# Substitutions in an antibody Fv against a bacterial TNase-like domain

The antibody covered a patch of β-strands on a bacterial TNase-like domain-containing protein, together with the neighboring helices and loops. This surface mixed hydrophobic side chains and exposed backbone with several positively charged residues.

Target sequence: MIGAVIMCLVVAASDADTVRCADGRRVRLAGISALERDGSCNSRPYCPAMRHKQAQPIAARLTLGRTIAFRVVGKSYDRDVGENKALRCALVQSGAAVEWPRYMRRYRLRGCGR

Starting design: VH: EVQLVESGGGLIQPGGSLRLSCAASGFDLEDYQMSWVRQAPGKGLEWVSVIAEFGIISYADSVKGRFTISRDNSKNTLYLQMSSLRAEDTAVYYCARLDFSPIAYWGQGTMVTVSS VL: DIQMTQSPFTLSASVGDRVTITCRASQSIYRFVNWYQQKPGKAPKLLIYATSYLDSGVPSRFSGSESGTDFTLTISSLQPEDFATYYCQQRAILRYTFGQGTKVEIK

Predicted structure:
């Protein structure tokens, strides 16, 4: 449901831009892109240099076992697209993900600078 | 750099009220889960309350109904309004930023003493 | 509230000893317990997150494990800087309940 705030107890970080909640829900992080396991990037030219092997553990450290609030801003296949600025910016600052300008604009997200 | 500075502690009689403040710098409070944690003299850490993203709030049972957590985003300041204070509320009160790391940033604490 | 019960409350040990601290949750919780170290006059320092993952810069002599509602912090060979109080903390719901603490003292 777009506009709703959901509470996600994160039980898995499948990659640096997607988490799974204890209730079975999958949340794709709004406005960012991380490399796939095979190194592919669907957000060209906005692709991080950090490979999945390095990025996924960073995302796990940031999210695993936490209850995180997300505002649902969209849906991507079987995932809710969820916004949380602190988490998005932590991942961008670590190099695990990059901001994807089209979706930053689409979801009206504030960038990580001040 | 991230900094958290608590203030407003002091000596108060049972049944009294006190407001604690936590001035934050280096980040916007509204983007993070912010918590109060207390530690009575010679005792362990006790979580008190959290205010999360989007204004979601939770309290420990020991303080529910007596304490109110809030924030003023324009002043980047976290508050704990304490009322109906009891001797067992005597503690150092810490402000903590709950980053997407476990509790990563703590203030130095402010002492609250509840005594007749 | 979920209670986290630590044992022992105080532990006397010598440098080089293997130290084990246990934390039991009062209810079945999802598998996420953090461990913190606190020295007198200092704020707590994170050691282990999500039950078994070491935080950055934490020596490998620290480890965490679980069995059901029992969570264990182990120090494989105690060092002089490890004399401190250790706390477990649960984060499975939007509550951050700490255990009572375990003070590790020099024997």
């Amino acid at each position: 449901m777009i506009g709703a705030v959901i509470m996600c107890l994160v039980v898995a970080a499948s990659d640096a831009d997607t988490v799974r909640c204890a209730d079975g829900r999958r949340v794709r992080l709004a406005g960012i892109s991380a490399l796939e396991r095979d190194g592919s990037c669907n957000s060209r030219p906005y692709c991080p240099a950090m490979r999945h092997k390095q990025a996924q553990p960073i995302a796990a450290r940031l999210t695993l076992g936490r209850t995180i609030a997300f505002r649902v801003v969209g849906k991507s296949y079987d995932r809710d697209v969820g916004e949380n600025k602190a988490l998005r910016c932590a991942l961008v600052q670590s190099g695990a993900a990059v901001e994807w300008p089209r979706y930053m604009r689409r979801y009206r997200l504030r960038g990580c600078g001040r | 750099e991230v900094q958290l500075v608590e203030s407003g502690g002091g000596l108060i009689q049972p049944g009294g009220s006190l407001r604690l403040s936590c001035a934050a710098s280096g980040f916007d409070l509204e983007d993070y889960q912010m918590s109060w944690v207390r530690q009575a003299p010679g005792k362990g850490l006790e979580w008190v309350s959290v205010i999360a993203e989007f204004g979601i709030i939770s309290y420990a049972d020991s303080v529910k109904g007596r304490f109110t957590i809030s924030r003023d985003n324009s002043k980047n300041t976290l508050y704990l309004q304490m009322s109906s204070l009891r001797a067992e509320d005597t503690a150092v009160y810490y402000c903590a930023r709950l980053d997407f790391s476990p509790i990563a940033y703590w203030g130095q604490g402010t002492m609250v003493t509840v005594s007749s | 509230d979920i209670q986290m019960t630590q044992s022992p409350f105080t532990l006397s040990a010598s440098v080089g000893d293997r130290v084990t601290i246990t934390c039991r949750a009062s209810q079945s919780i999802y598998r996420f317990v953090n461990w913190y170290q606190q020295k007198p006059g200092k704020a707590p320092k994170l050691l282990i997150y999500a039950t078994s993952y070491l935080d950055s810069g934490v020596p490998s002599r620290f480890s965490g494990s679980e069995s059901g509602t029992d969570f264990t912090l182990t120090i494989s060979s105690l060092q002089p800087e490890d004399f401190a109080t250790y706390y477990c903390q649960q984060r499975a719901i939007l509550r951050y309940t700490f255990g009572q603490g375990t003070k590790v003292e020099i024997k």

All structures and binding outcomes described here were computed, and none was measured. Antibody residues carry the prefix H: (heavy chain) or L: (light chain), while target residues have none. Numbering runs sequentially along each chain and follows no antibody scheme. Each mutant was built on the best design so far and compared with it.

Mutant 1. H:L98N/F100Y changed two CDR-H3 residues. H:Leu98 had no steady target contact, whereas H:Phe100 lay against Leu62, Arg66, Ile68, Ala86 and Leu87, its backbone hydrogen-bonded to Arg66. Predicted affinity fell sharply, and no reliable complex emerged. A hydroxyl may have been unwelcome in that largely hydrophobic pocket, or the asparagine may have disturbed the loop.

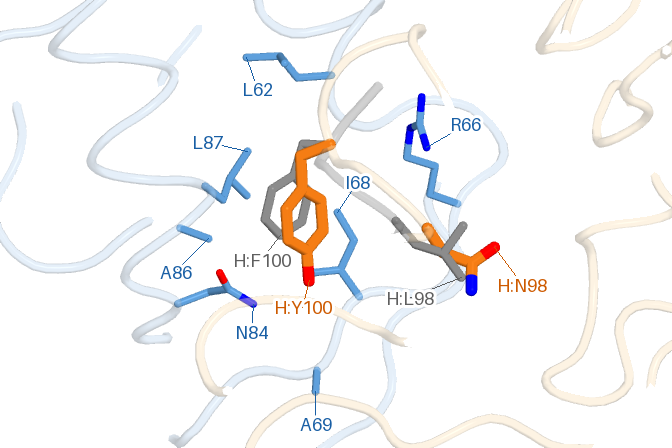
H:L98N/F100Y near Leu62, Arg66, Ile68, Ala86 and Leu87, with old side chains in gray, new ones in orange and target residues in blue. Here and below, any dashes link polar atoms that lie close in one sampled model; the discussion ignores those that don't recur across predictions.

Mutant 2. L:Y53F removed the hydroxyl from a CDR-L2 tyrosine that rested on Leu64. The substitution was predicted to be tolerated but brought no gain and was not kept. The phenylalanine touched Arg61 instead, and the hydroxyl appeared dispensable.

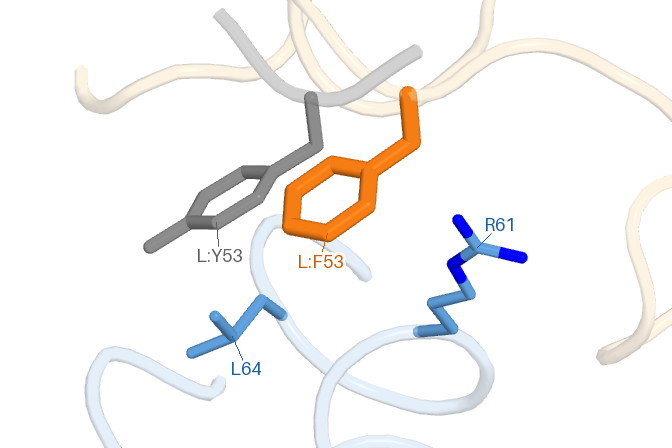
L:Y53F with Arg61 and Leu64.

Mutant 3. H:F54D put an aspartate in place of the CDR-H2 ring covering Val5, Ala69, Phe70 and Arg71. It scored far below the starting design, and its placement on the target was uncertain. A small, charged side chain probably could not replace such broad packing, even with Arg71 nearby.

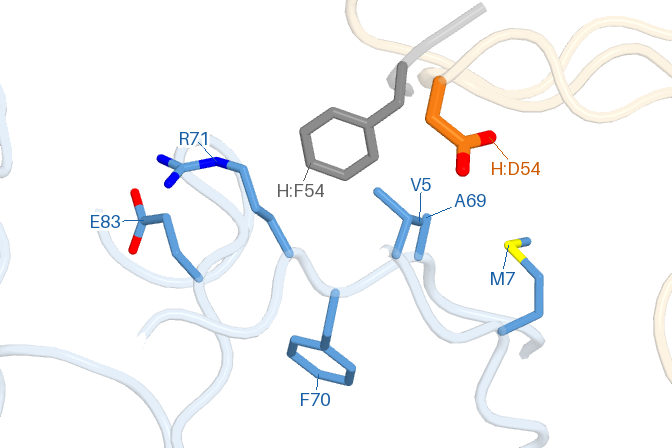
H:F54D with Val5, Ala69, Phe70 and Arg71.

Mutant 4. H:Y32V/E53Y replaced a tyrosine touching Ala86 and a glutamate that touched Ala69 and hydrogen-bonded to Asn84. The pair was predicted to be severely damaging. No dependable structure was available to show whether lost contacts or crowding by the new ring was responsible.

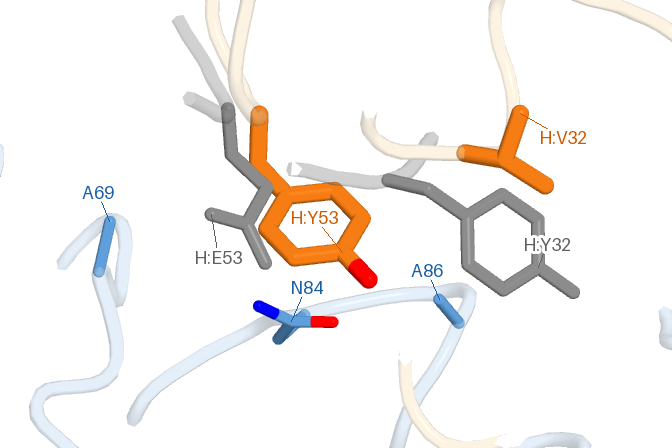
H:Y32V/E53Y with Ala69, Asn84 and Ala86.

Mutant 5. H:E30W introduced tryptophan at a CDR-H1 position that only grazed Arg110. The mutant underperformed in silico. The large ring found no steady partner, and a weak attraction between glutamate and arginine may have been lost.

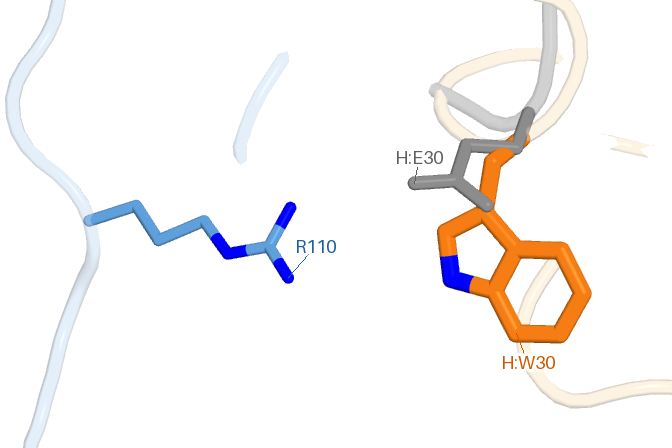
H:E30W with Arg110.

Mutant 6. L:A50V enlarged a CDR-L2 alanine lying against Leu64. It scored about level with the starting design, which was retained. Valine also touched Leu64, suggesting room for a little more bulk, while H:Phe100 lost contact with Leu62.

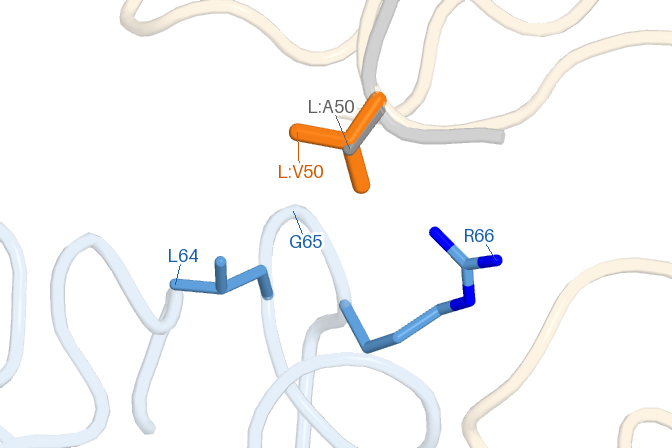
L:A50V with Leu64, Gly65 and Arg66.

Mutant 7. H:D31Y/I56V replaced an aspartate salt-bridged to Lys85 and shortened an isoleucine touching Met7. Predicted affinity rose, making this the best design so far. H:Tyr31 lay along Lys85 and hydrogen-bonded to Arg110, while H:Val56 still met Met7. The tyrosine's longer reach was a plausible explanation, although this mutant could not separate the two substitutions.

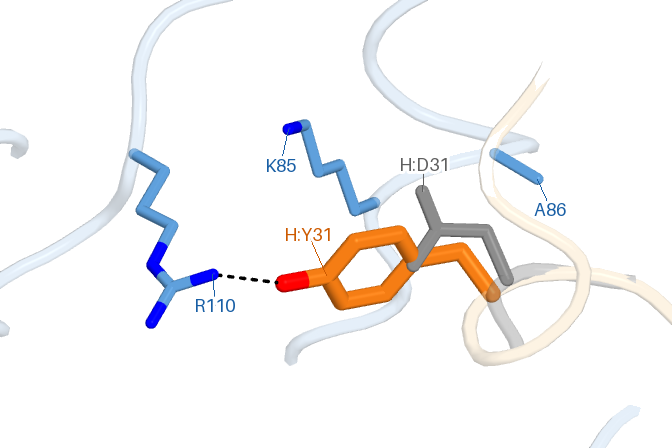
H:D31Y with Lys85, Ala86 and Arg110.

Mutant 8. H:V56D/L:L94V altered two residues that contacted Met7, one from each chain. Predicted affinity decreased steeply, and the complex could not be modelled with confidence. A charge beside methionine, a shorter light-chain side chain, or both may have spoiled this hydrophobic contact.

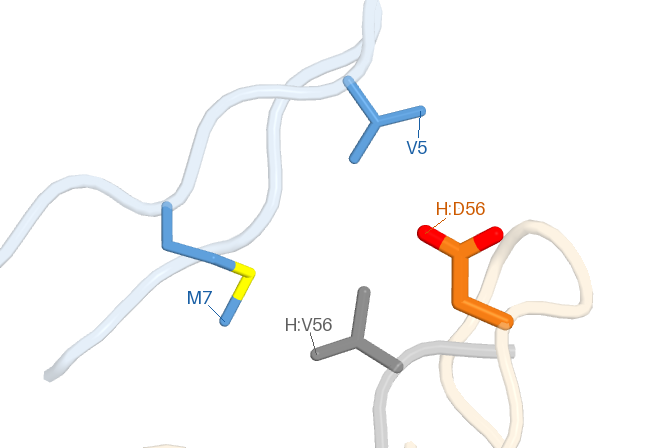
H:V56D with Val5 and Met7.

Mutant 9. L:R31I exchanged a CDR-L1 arginine that had no lasting contact with the target. It was predicted to be advantageous and was carried forward. Isoleucine had no lasting contact either, although neighboring L:Tyr30 now reached Ala22. The contacts explained little, but removing a positive charge near a basic surface may have helped.

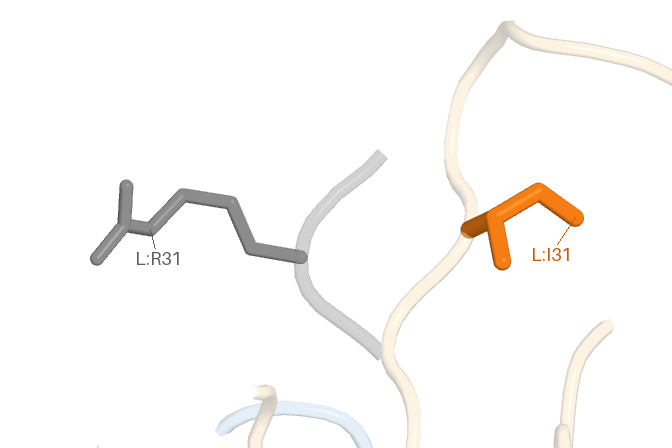
L:R31I, with the old binder laid onto the new pose and no target residue close enough to draw.

Mutant 10. L:L94N placed a polar amide where a CDR-L3 leucine touched Met7 and Thr67. It scored below the best design so far. Asparagine only brushed Met7, probably because it suited methionine less well than leucine did. The heavy chain gained contacts with Met7, Arg66 and Thr67, but H:Phe100 left Leu62 and CDR-L2 left Leu64.

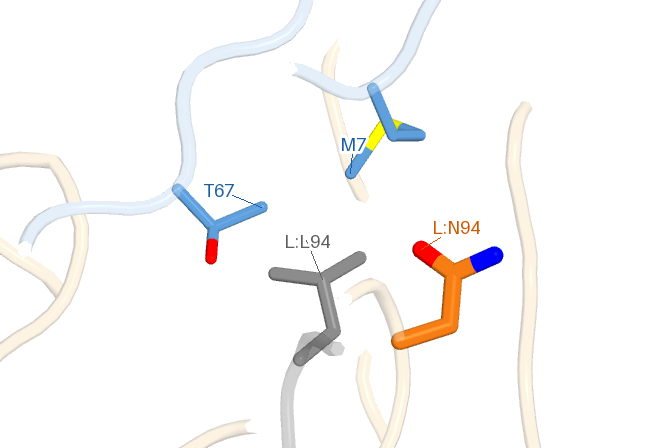
L:L94N with Met7 and Thr67.

Mutant 11. L:R91N replaced a CDR-L3 arginine that pressed against the likewise positive Arg66 and made a backbone hydrogen bond to Thr67. The mutant outperformed its parent in silico and became the best design so far. Asparagine kept that bond and added one to the Gly65 backbone, while H:Phe100 and H:Ser101 gained bonds to the Thr67 backbone. Relief of charge repulsion and these new bonds probably outweighed lost packing on Ala22, Leu62 and Leu64.

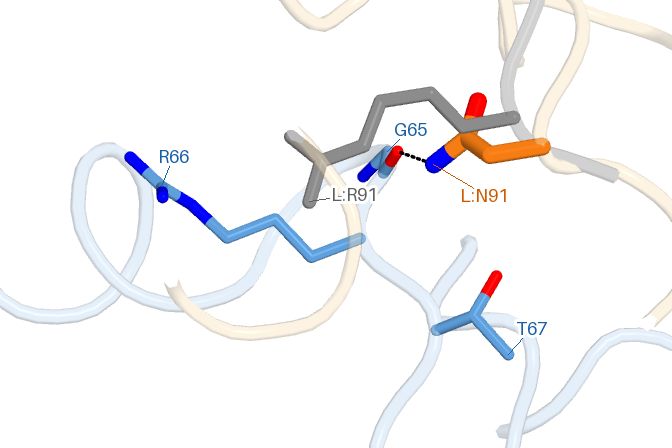
L:R91N with Gly65, Arg66 and Thr67.

Mutant 12. L:A92I enlarged the adjacent alanine, which scarcely reached Leu9. Predicted affinity fell by a wide margin. Isoleucine did settle against Leu9, but the hydrogen bonds from L:Asn91 to Gly65 and from H:Ser101 to Thr67 disappeared. The extra bulk may have shifted the loops away from the target backbone, costing more than the new packing supplied.

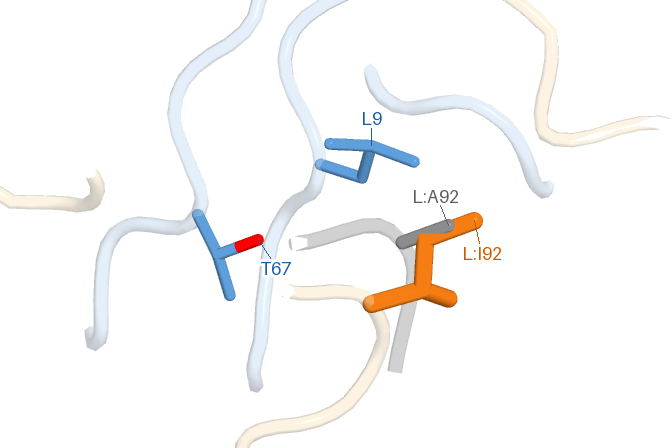
L:A92I with Leu9 and Thr67.

Mutant 13. H:E53I/L:N91H changed the glutamate bonded to Asn84 and the asparagine bonded to Gly65 and Thr67. The combination was predicted to be damaging. Histidine preserved the asparagine's bonds, added another to Thr67 and touched Arg66, while isoleucine kept Ala69 but could not bond to Asn84. That loss was a possible cause, though L:Phe32 also left Val11 and neither substitution was tested alone.

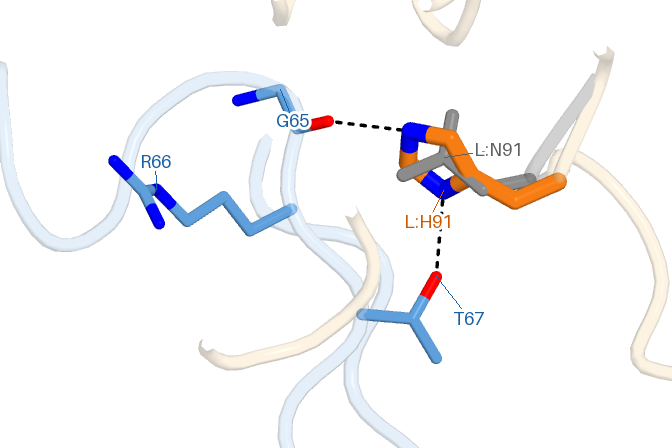
L:N91H with Gly65, Arg66 and Thr67.

Mutant 14. H:Y31D/L:Y30R replaced two tyrosines, the first contacting Lys85 and Arg110 and the second Val11. Predicted affinity decreased. Both H:Asp31 and H:Asp28 formed salt bridges with Lys85, and L:Arg30 still touched Val11, but the Arg110 bond was gone. Either that loss or the added light-chain positive charge could have outweighed the salt bridges.

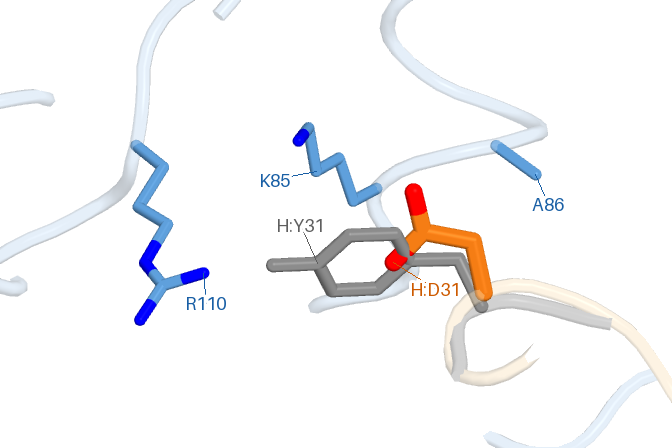
H:Y31D with Lys85, Ala86 and Arg110.

Mutant 15. H:F54Y/L:Y49W modified the ring covering Val5, Ala69, Phe70 and Arg71, along with a framework tyrosine hydrogen-bonded to Arg66 and the Arg61 backbone. The pair underperformed in silico. H:Tyr54 kept its packing and bonded to the Glu83 backbone, whereas L:Trp49 touched both arginines without bonding to either. The cost may have come from those lost bonds or from partly burying the new hydroxyl.

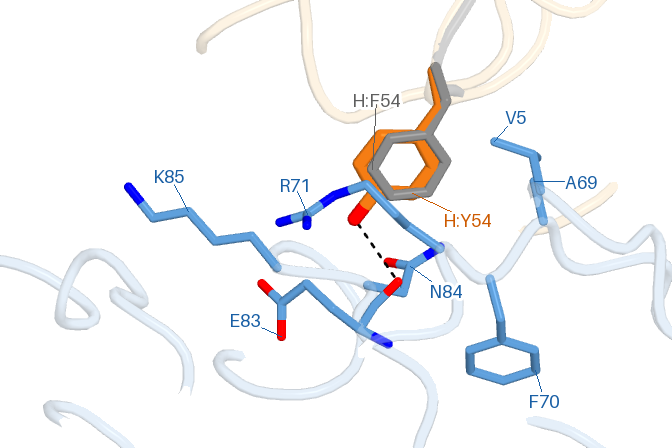
H:F54Y with Val5, Ala69, Phe70, Arg71 and Glu83.

Mutant 16. H:S101G/P102L replaced a CDR-H3 serine bonded to the Thr67 backbone and a proline that skimmed Arg66. Predicted affinity increased, and both substitutions were kept. Glycine hardly touched Thr67, but leucine lay against Arg66. L:Asn91 and L:Tyr96 gained contacts with Thr67 and L:Tyr53 with Leu64, although L:Tyr49 lost its hydrogen bonds. Together the substitutions may have let the loop settle into better packing.

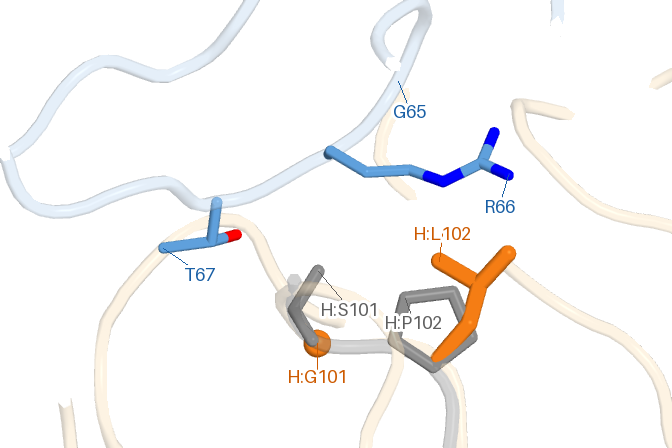
H:S101G/P102L with Gly65, Arg66 and Thr67.

Mutant 17. H:Y31Q exchanged the tyrosine spanning Lys85 and Arg110 for glutamine. It scored below the best design so far. Glutamine stayed against Lys85 but made no bond to Arg110, and H:Phe54 lost a contact with Glu83. This single substitution supported the inference from mutants 7 and 14 that tyrosine was useful for reaching both basic residues.

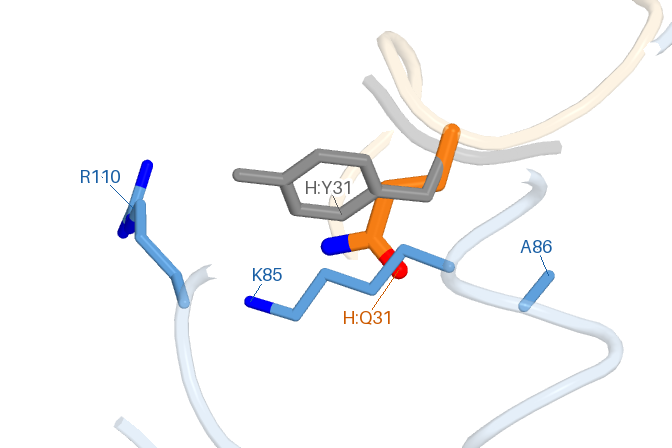
H:Y31Q with Lys85, Ala86 and Arg110.

The best design overall was mutant 16, which carried H:D31Y/I56V/S101G/P102L and L:R31I/R91N. It scored far above the starting design, and its interface was predicted with confidence.

Final design: VH: EVQLVESGGGLIQPGGSLRLSCAASGFDLEYYQMSWVRQAPGKGLEWVSVIAEFGVISYADSVKGRFTISRDNSKNTLYLQMSSLRAEDTAVYYCARLDFGLIAYWGQGTMVTVSS VL: DIQMTQSPFTLSASVGDRVTITCRASQSIYIFVNWYQQKPGKAPKLLIYATSYLDSGVPSRFSGSESGTDFTLTISSLQPEDFATYYCQQNAILRYTFGQGTKVEIK

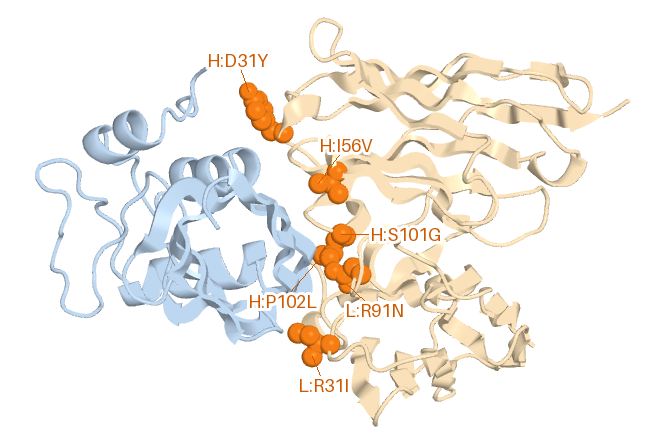
The whole final complex, with the target in pale blue, the binder in pale orange and side chains that differ from the start as orange spheres.

Against this target, the predictions favored an interface carried by heavy-chain aromatics: H:Phe100 among Arg66, Ile68, Ala86 and Leu87, H:Phe54 over Val5 and Ala69 to Arg71, and H:Tyr31 between Lys85 and Arg110. Along Gly65 to Thr67 they favored a neutral hydrogen-bonding residue, L:Asn91, with a small neighbor at L:Ala92 and the H:Gly101/Leu102 pair nearby. Met7 was best matched by hydrophobic side chains such as L:Leu94. Keeping H:Tyr32, H:Glu53 and L:Tyr49 also looked prudent, although these, like H:Phe100, were changed only alongside another residue. Conservative substitutions in CDR-L2 made little difference.

The predictions disfavored a positive charge facing Arg66, charged or polar replacements on the hydrophobic patches, and added bulk at L:Ala92. A new contact or salt bridge did not by itself ensure higher predicted affinity, since several mutants gained one while giving up hydrogen bonds elsewhere.